# Tuning a nanobody against an Arm DNA-binding domain

The target is the Arm DNA-binding domain-containing protein from Vibrio breoganii.

Target sequence: AHIRIRPNGRIQFDIHIFGVRFREGTKMMATPSNLNKAKAMLKRMNAEIDLGTFEYRDYFPKSKKVARFEQLQRAKKP

Starting nanobody, numbered sequentially along the chain: QVQLQESGGGLVQAGGSLRLSCAASGSSISGLFVGWYRQAPGKQREFVAISDDLVAYYAGSVKGRFTISRDNAKNTVYLQMNSLEPEDTAVYYCNVGRNGRHYWGQGTQVTVSA

Every structure and binding outcome here is a computed prediction, with no laboratory measurement behind it.

## Around the target's P32

Does binding go down when the starting design, our first baseline, takes on G35A/N95I? Prediction: yes, it goes down. In the baseline, the binder's G35 in CDR1 grazes the target's P32, while N95 in CDR3 rests against the same proline. Both mutations add nonpolar bulk, which might suit a proline ring, but the candidate has no reliable bound structure to show what happens. Neither is carried forward.

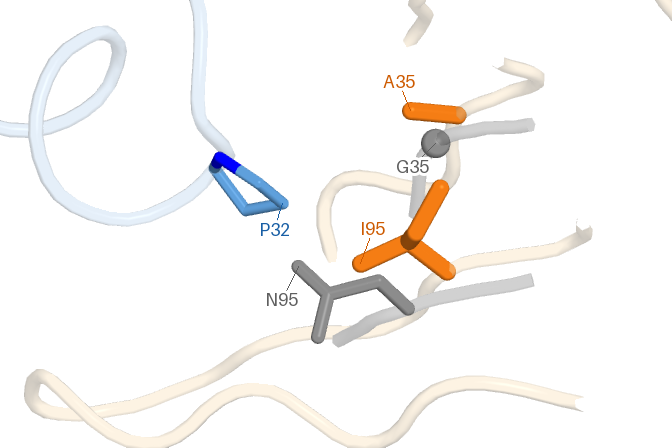
G35A and N95I beside the target's P32, with old side chains in gray, new ones in orange and target residues in blue. In every panel, a dashed line is a polar contact in that particular model; the discussion ignores those that don't recur across predictions.

Does F33Y/G97D improve binding? Prediction: no, it makes binding worse. The binder's F33 lies against the target's P32 and L35, at the start of a helix, and G97 in CDR3 only brushes P32. The mutations add a hydroxyl and a negative charge. With the new complex too uncertain to read, neither can be singled out, and the baseline stays.

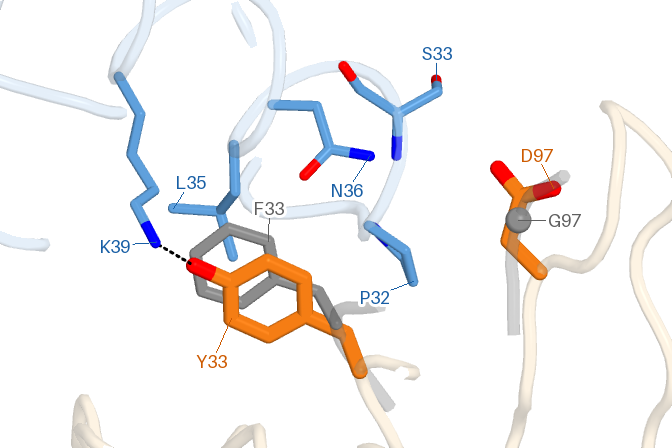
F33Y and G97D with the target's P32, S33, L35, N36 and K39.

## CDR2 and the hydrophobic patch

True or false: I50L/V96Y/G97H would boost affinity. Prediction: false; affinity goes down. The binder's I50 in CDR2 nestles against the target's T31, P32 and L35, whereas V96 and G97 hardly reach P32. Leucine moves the branch point at position 50, and two rings arrive in CDR3. A poorer fit is plausible, though no dependable pose confirms it. The candidate is dropped.

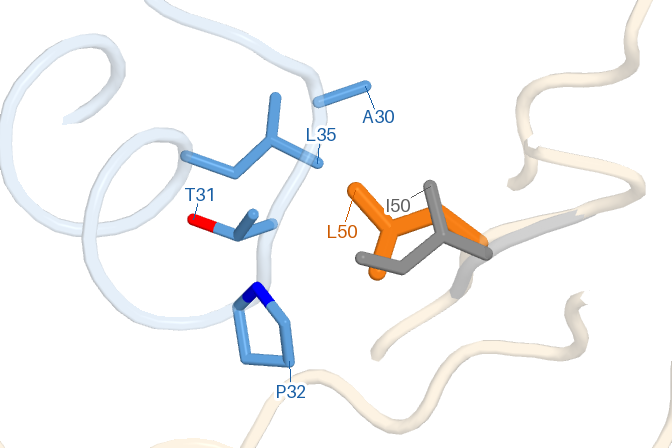
I50L laid onto the baseline pose, with the target's A30, T31, P32 and L35.

Is I50L/Y57N/G97L expected to increase affinity? Prediction: no, a decrease is expected. The binder's Y57 covers the target's I3, I5 and L35, a hydrophobic patch where strand meets helix, and I50 shares the L35 contact. Small, polar asparagine would probably cover that patch poorly. The two leucines could also contribute, since the candidate cannot be placed with confidence. The baseline holds.

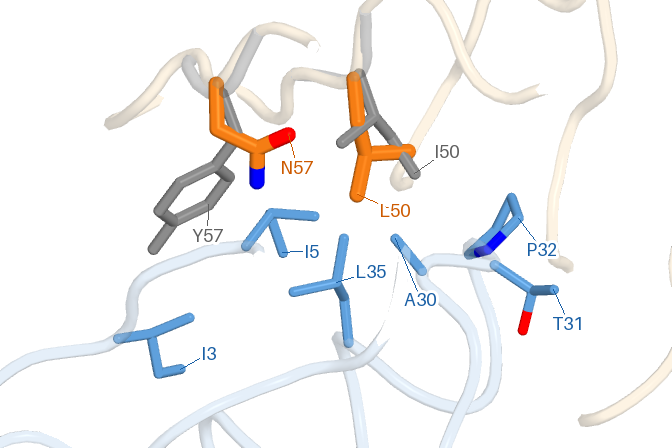
Y57N and I50L overlaid on the baseline pose, near the target's I3, I5, P32 and L35.

Compared with the baseline, does Y57R/N95Q show improved binding? Prediction: no, binding declines. Arginine brings a charge to a binder position that faces the target's nonpolar I3, I5 and L35, and glutamine lengthens the side chain that meets P32. Burying a charge is usually costly, but without a trustworthy complex that remains an inference. Both mutations are set aside.

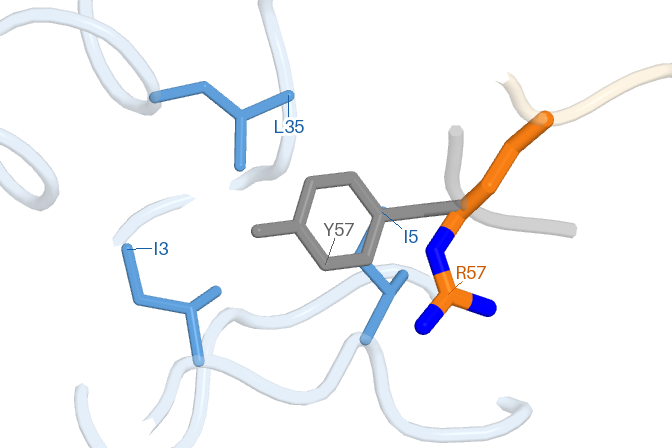
Y57R with the target's I3, I5 and L35.

If you ordered I50L/N95Y/V96A, would it bind better or worse than the baseline? Prediction: worse; binding drops. The binder's I50 and N95 both press on the target's P32, with V96 at the fringe. Tyrosine may be too large for position 95, although the new contacts are unresolved. I50L has now appeared in three losing candidates, always in company. The starting design remains the baseline.

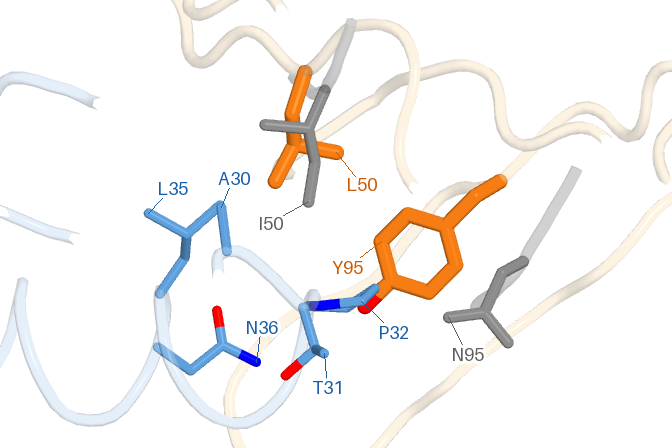
I50L and N95Y among the target's A30, T31, P32, L35 and N36.

## The loops along the target's helix

After G35A/Y57W/G97D/H102D, does binding go down? Prediction: no, it goes up instead. The binder's A35 now sits against the target's P32, and W57 keeps an aromatic ring on I3, I5 and L35. D97 touches the target's P32 and S33 and hydrogen-bonds to N36, whose amide is a natural partner for a carboxylate. D102 gives up the hydrogen bond that histidine made to S33.

Elsewhere, the binder's Y37, F47 and I50 gain contacts with the target's T31, G9 and A30, respectively. G35A and G97D each appeared in a losing candidate, so context seems to matter and the credit belongs to the set. All four mutations enter the baseline.

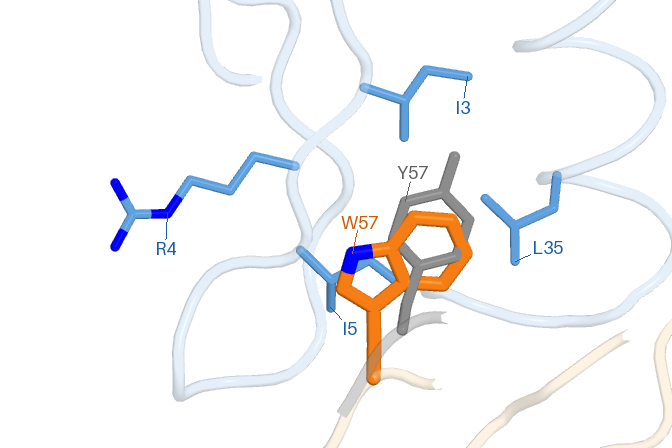
Y57W with the target's I3, R4, I5 and L35.

Does F33G/A35V/I50V/D52E improve binding? Prediction: no, it makes binding much worse. Glycine removes the binder ring that spans the target's P32, L35 and K39, and valine trims I50, which contacts A30, T31, P32 and L35. Meanwhile, A35 grows beside the target's P32 and D52 lengthens near K39. Lost hydrophobic coverage is a reasonable guess, but no clear pose emerges. The baseline is unchanged.

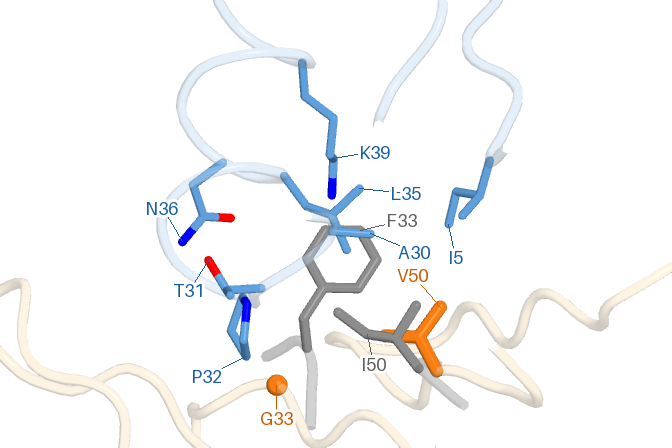
I50V and F33G with target residues including A30, P32, L35 and K39.

True or false: V34I/W57V/D97S would boost affinity. Prediction: false; affinity falls sharply. The binder's V34 scarcely meets the target, but W57 covers the hydrophobic patch and D97 bonds to the target's N36. Valine offers far less surface than tryptophan, and serine has less reach than aspartate. Both contacts may suffer, though the candidate's placement is uncertain. It is discarded.

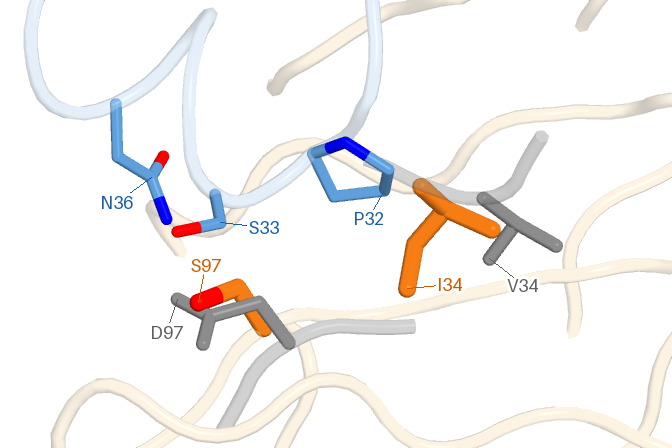
D97S and V34I near the target's P32, S33 and N36.

Is A35N/D52E/N95T expected to increase affinity? Prediction: no, a large decrease is expected. The binder's A35 and N95 both touch the target's P32, while D52, salt-bridged to the target's K39 at the start, now only skims it. Asparagine may be too large or polar for position 35, but there is no reliable structure to check. Nothing is kept.

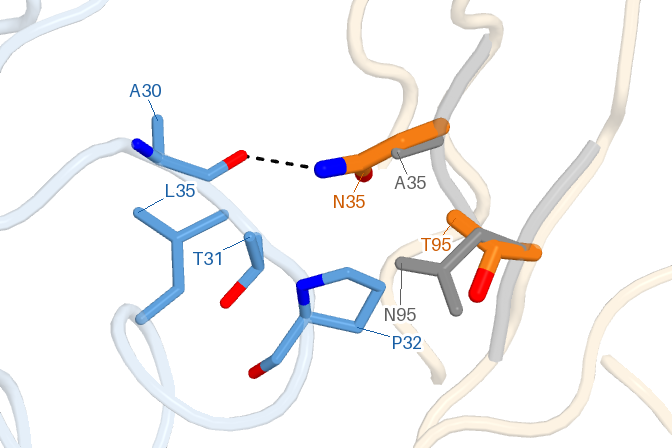
A35N and N95T with the target's A30, T31, P32 and L35.

Set against the baseline, does A35V/I50F/D97A bind better? Prediction: no, binding declines. Two binder side chains that already contact the target's P32 become larger, and alanine cannot make D97's hydrogen bond to the target's N36. Crowding and a lost polar contact are both possible, with no settled pose to distinguish them. The baseline stands.

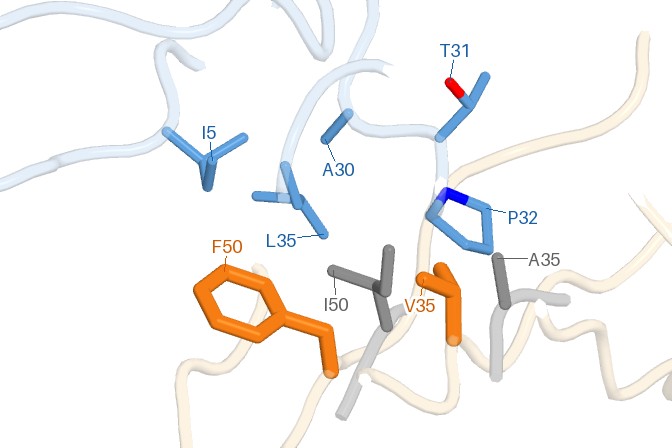
I50F and A35V with the target's I5, A30, T31, P32 and L35.

## The side chains over P32 and L35

Suppose you are thinking of ordering F33Y/R101V: does it bind better or worse than the baseline? Prediction: better; binding improves. The binder's Y33 keeps the ring contacts with the target's P32 and L35 but loses the one with K39. Position 101 in CDR3 has no consistent contact as either arginine or valine, so the contacts do not explain the gain. Both mutations join the baseline.

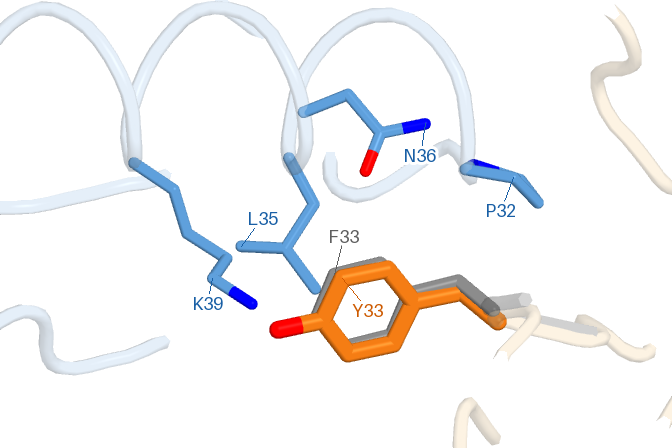
F33Y with the target's P32, L35, N36 and K39.

Does binding go down after I50K/D97L? Prediction: yes, and by a lot. Lysine puts a charge where the binder's I50 meets the largely nonpolar surface of the target's A30, T31, P32 and L35. Leucine removes the carboxylate that bonds to the target's N36. Each looks chemically mismatched, although no convincing complex is available to inspect. Neither is retained.

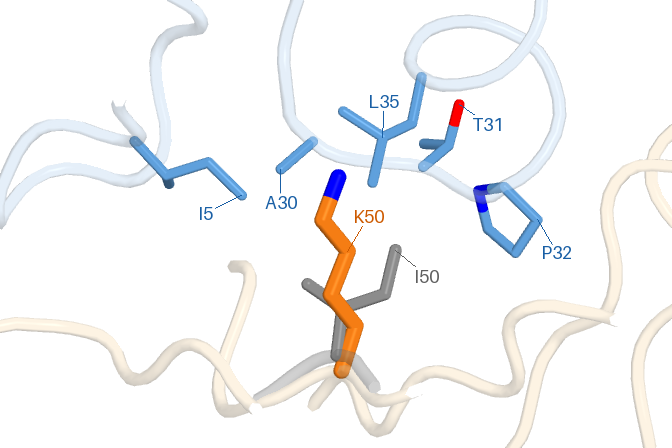
I50K placed on the baseline pose, with the target's I5, A30, T31, P32 and L35.

Does I50W/W57V/V96L improve binding? Prediction: no, it makes binding far worse. The binder loses its large ring over the target's I5 and L35 and gains one at the already well-packed position 50, while V96 grows at the edge of P32. The new arrangement is unresolved, but all three replacements are hydrophobic, suggesting that shape matters too. The baseline carries on.

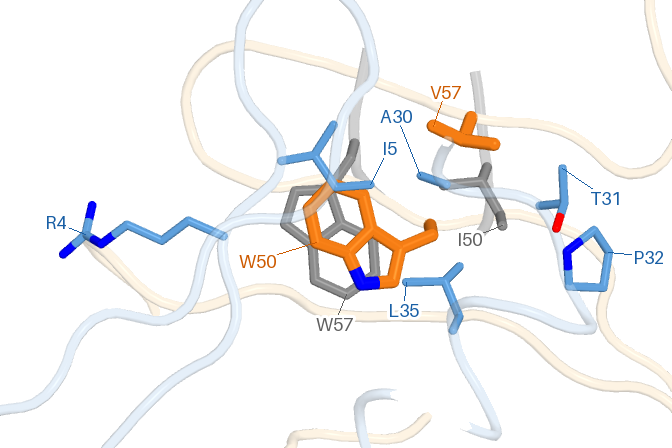
I50W and W57V with target residues including I5, A30, P32 and L35.

True or false: Y33H/I50S/V96P/D97N would boost affinity. Prediction: false; affinity drops steeply. The binder's Y33 and I50, both on the target's P32 and L35, become smaller and more polar. Proline constrains the CDR3 backbone, and asparagine removes the charge facing the target's N36. Any of these could hurt, and the candidate finds no well-defined position on the target. It goes no further.

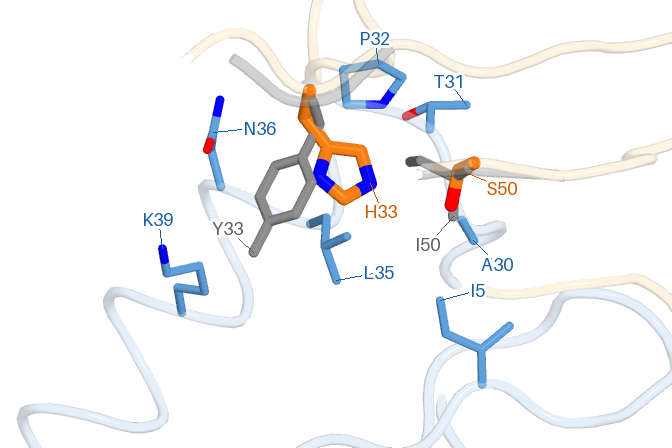
Y33H and I50S superimposed on the baseline pose, near the target's A30, T31, P32 and L35.

Is Y33F/V96L expected to increase affinity? Prediction: no, a large decrease is expected. The binder's Y33 lies on the target's P32 and L35, and V96 makes only glancing contact with P32. Phenylalanine served at position 33 in earlier baselines, which casts some suspicion on V96L, perhaps through the shape of CDR3. With no credible new pose, the contacts leave this unexplained. Y33 and V96 stay.

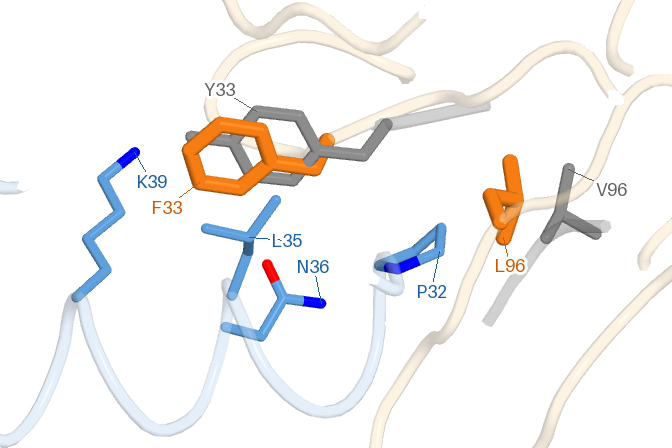
Y33F and V96L with the target's P32, L35, N36 and K39.

Relative to the baseline, does Y33A/I50Y/D102I have improved binding? Prediction: no, binding declines severely. Alanine strips the binder's ring from the target's P32 and L35, and tyrosine adds bulk at position 50 against the same residues. D102, which only grazes the target's S33, turns nonpolar. Disrupted packing seems likely, though the resulting geometry is unclear. The baseline is kept.

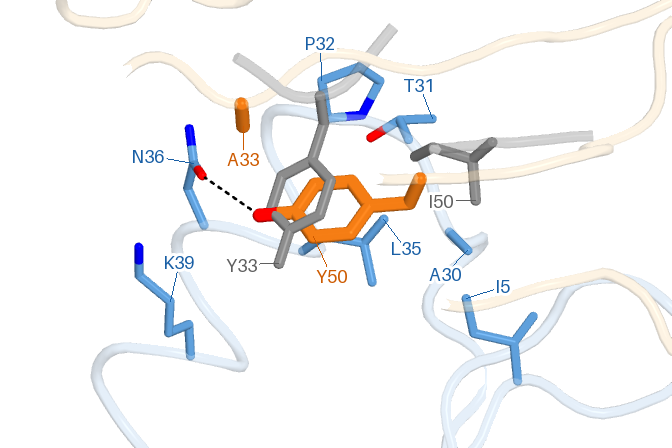
I50Y and Y33A with target residues including T31, P32, L35 and K39.

## CDR3 and the edges of the site

Would an order of Y33W/A59Q/D97Y get you a better or worse binder than the baseline? Prediction: much worse; binding drops heavily. Larger rings replace the binder's Y33 and D97, both beside the target's P32, and the aspartate that bonds to N36 is gone. A59 only just reaches the target's P7. Crowding at the helix is one reading, unconfirmed by any firm pose. These mutations are left behind.

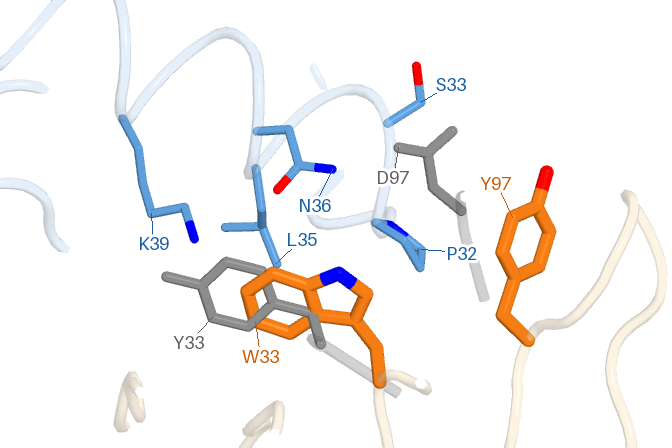
Y33W and D97Y with the target's P32, S33, L35, N36 and K39.

After L54T/A56I/N95I, does binding go down? Prediction: no, it goes up instead. The binder's I95 rests on the target's P32 as asparagine did, and its nonpolar surface may suit the proline ring better. Positions 54 and 56 in CDR2 make no lasting contact before or after. Nearby, the binder's D102 gains contact with the target's T31 and hydrogen bonds to T31 and the backbone of S33. N95I lost when paired with G35A in the starting design, so it cannot take the credit alone. All three mutations are carried forward.

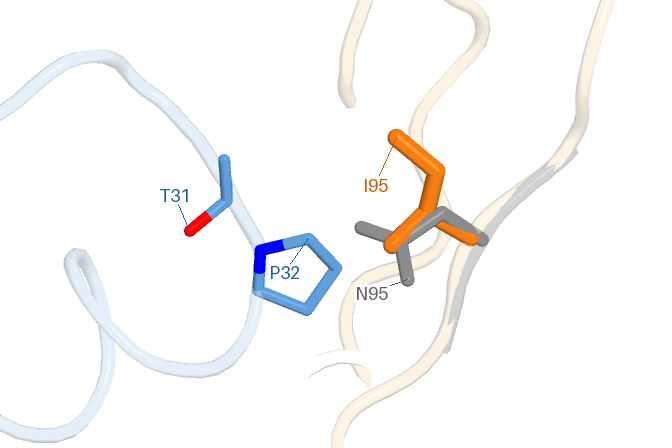
N95I with the target's T31 and P32.

## The whole interface

That last candidate is the best overall. It is predicted to bind far better than the starting nanobody, with moderate confidence in the modelled interface.

Final sequence: QVQLQESGGGLVQAGGSLRLSCAASGSSISGLYVAWYRQAPGKQREFVAISDDTVIWYAGSVKGRFTISRDNAKNTVYLQMNSLEPEDTAVYYCIVDRNGVDYWGQGTQVTVSA

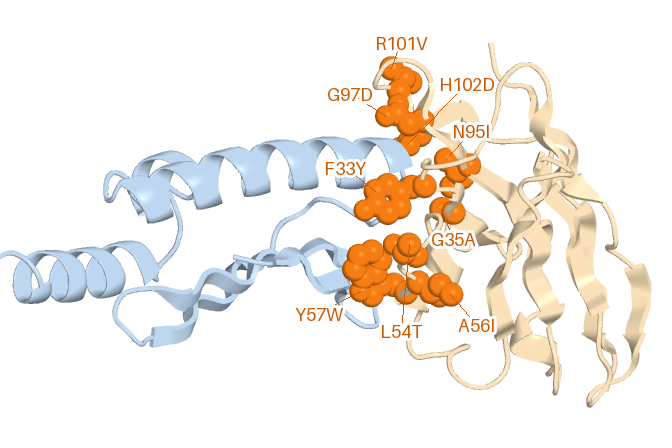
The final complex, with the target in pale blue, the binder in pale orange and side chains that differ from the start as orange spheres.

The predictions favor a binder that surrounds the target's P32 and L35 with closely fitted, mostly nonpolar side chains: tyrosine at position 33, a small alanine at 35, and isoleucines at 50 and, in the final context, 95. Aromatic rings at binder positions 47 and 57 cover the target's I5 on the neighboring strand.

Around that core, they favor polar partners. The binder's D97 hydrogen-bonds to the target's N36, and D102 to T31 and S33. The framework helps as well, with Y37 bonding to the backbone of the target's A30 and G60 pairing backbone to backbone with the target's P7.

The predictions argue against replacing the binder's I50 or V96, losing the aromatic ring at 33 or 57, growing position 35 beyond alanine, or giving up D97 once it is in place. Every candidate carried several mutations, so these are patterns across combinations. Taken together, they favor a snug hydrophobic fit around the proline, bordered by hydrogen bonds to the start of the helix.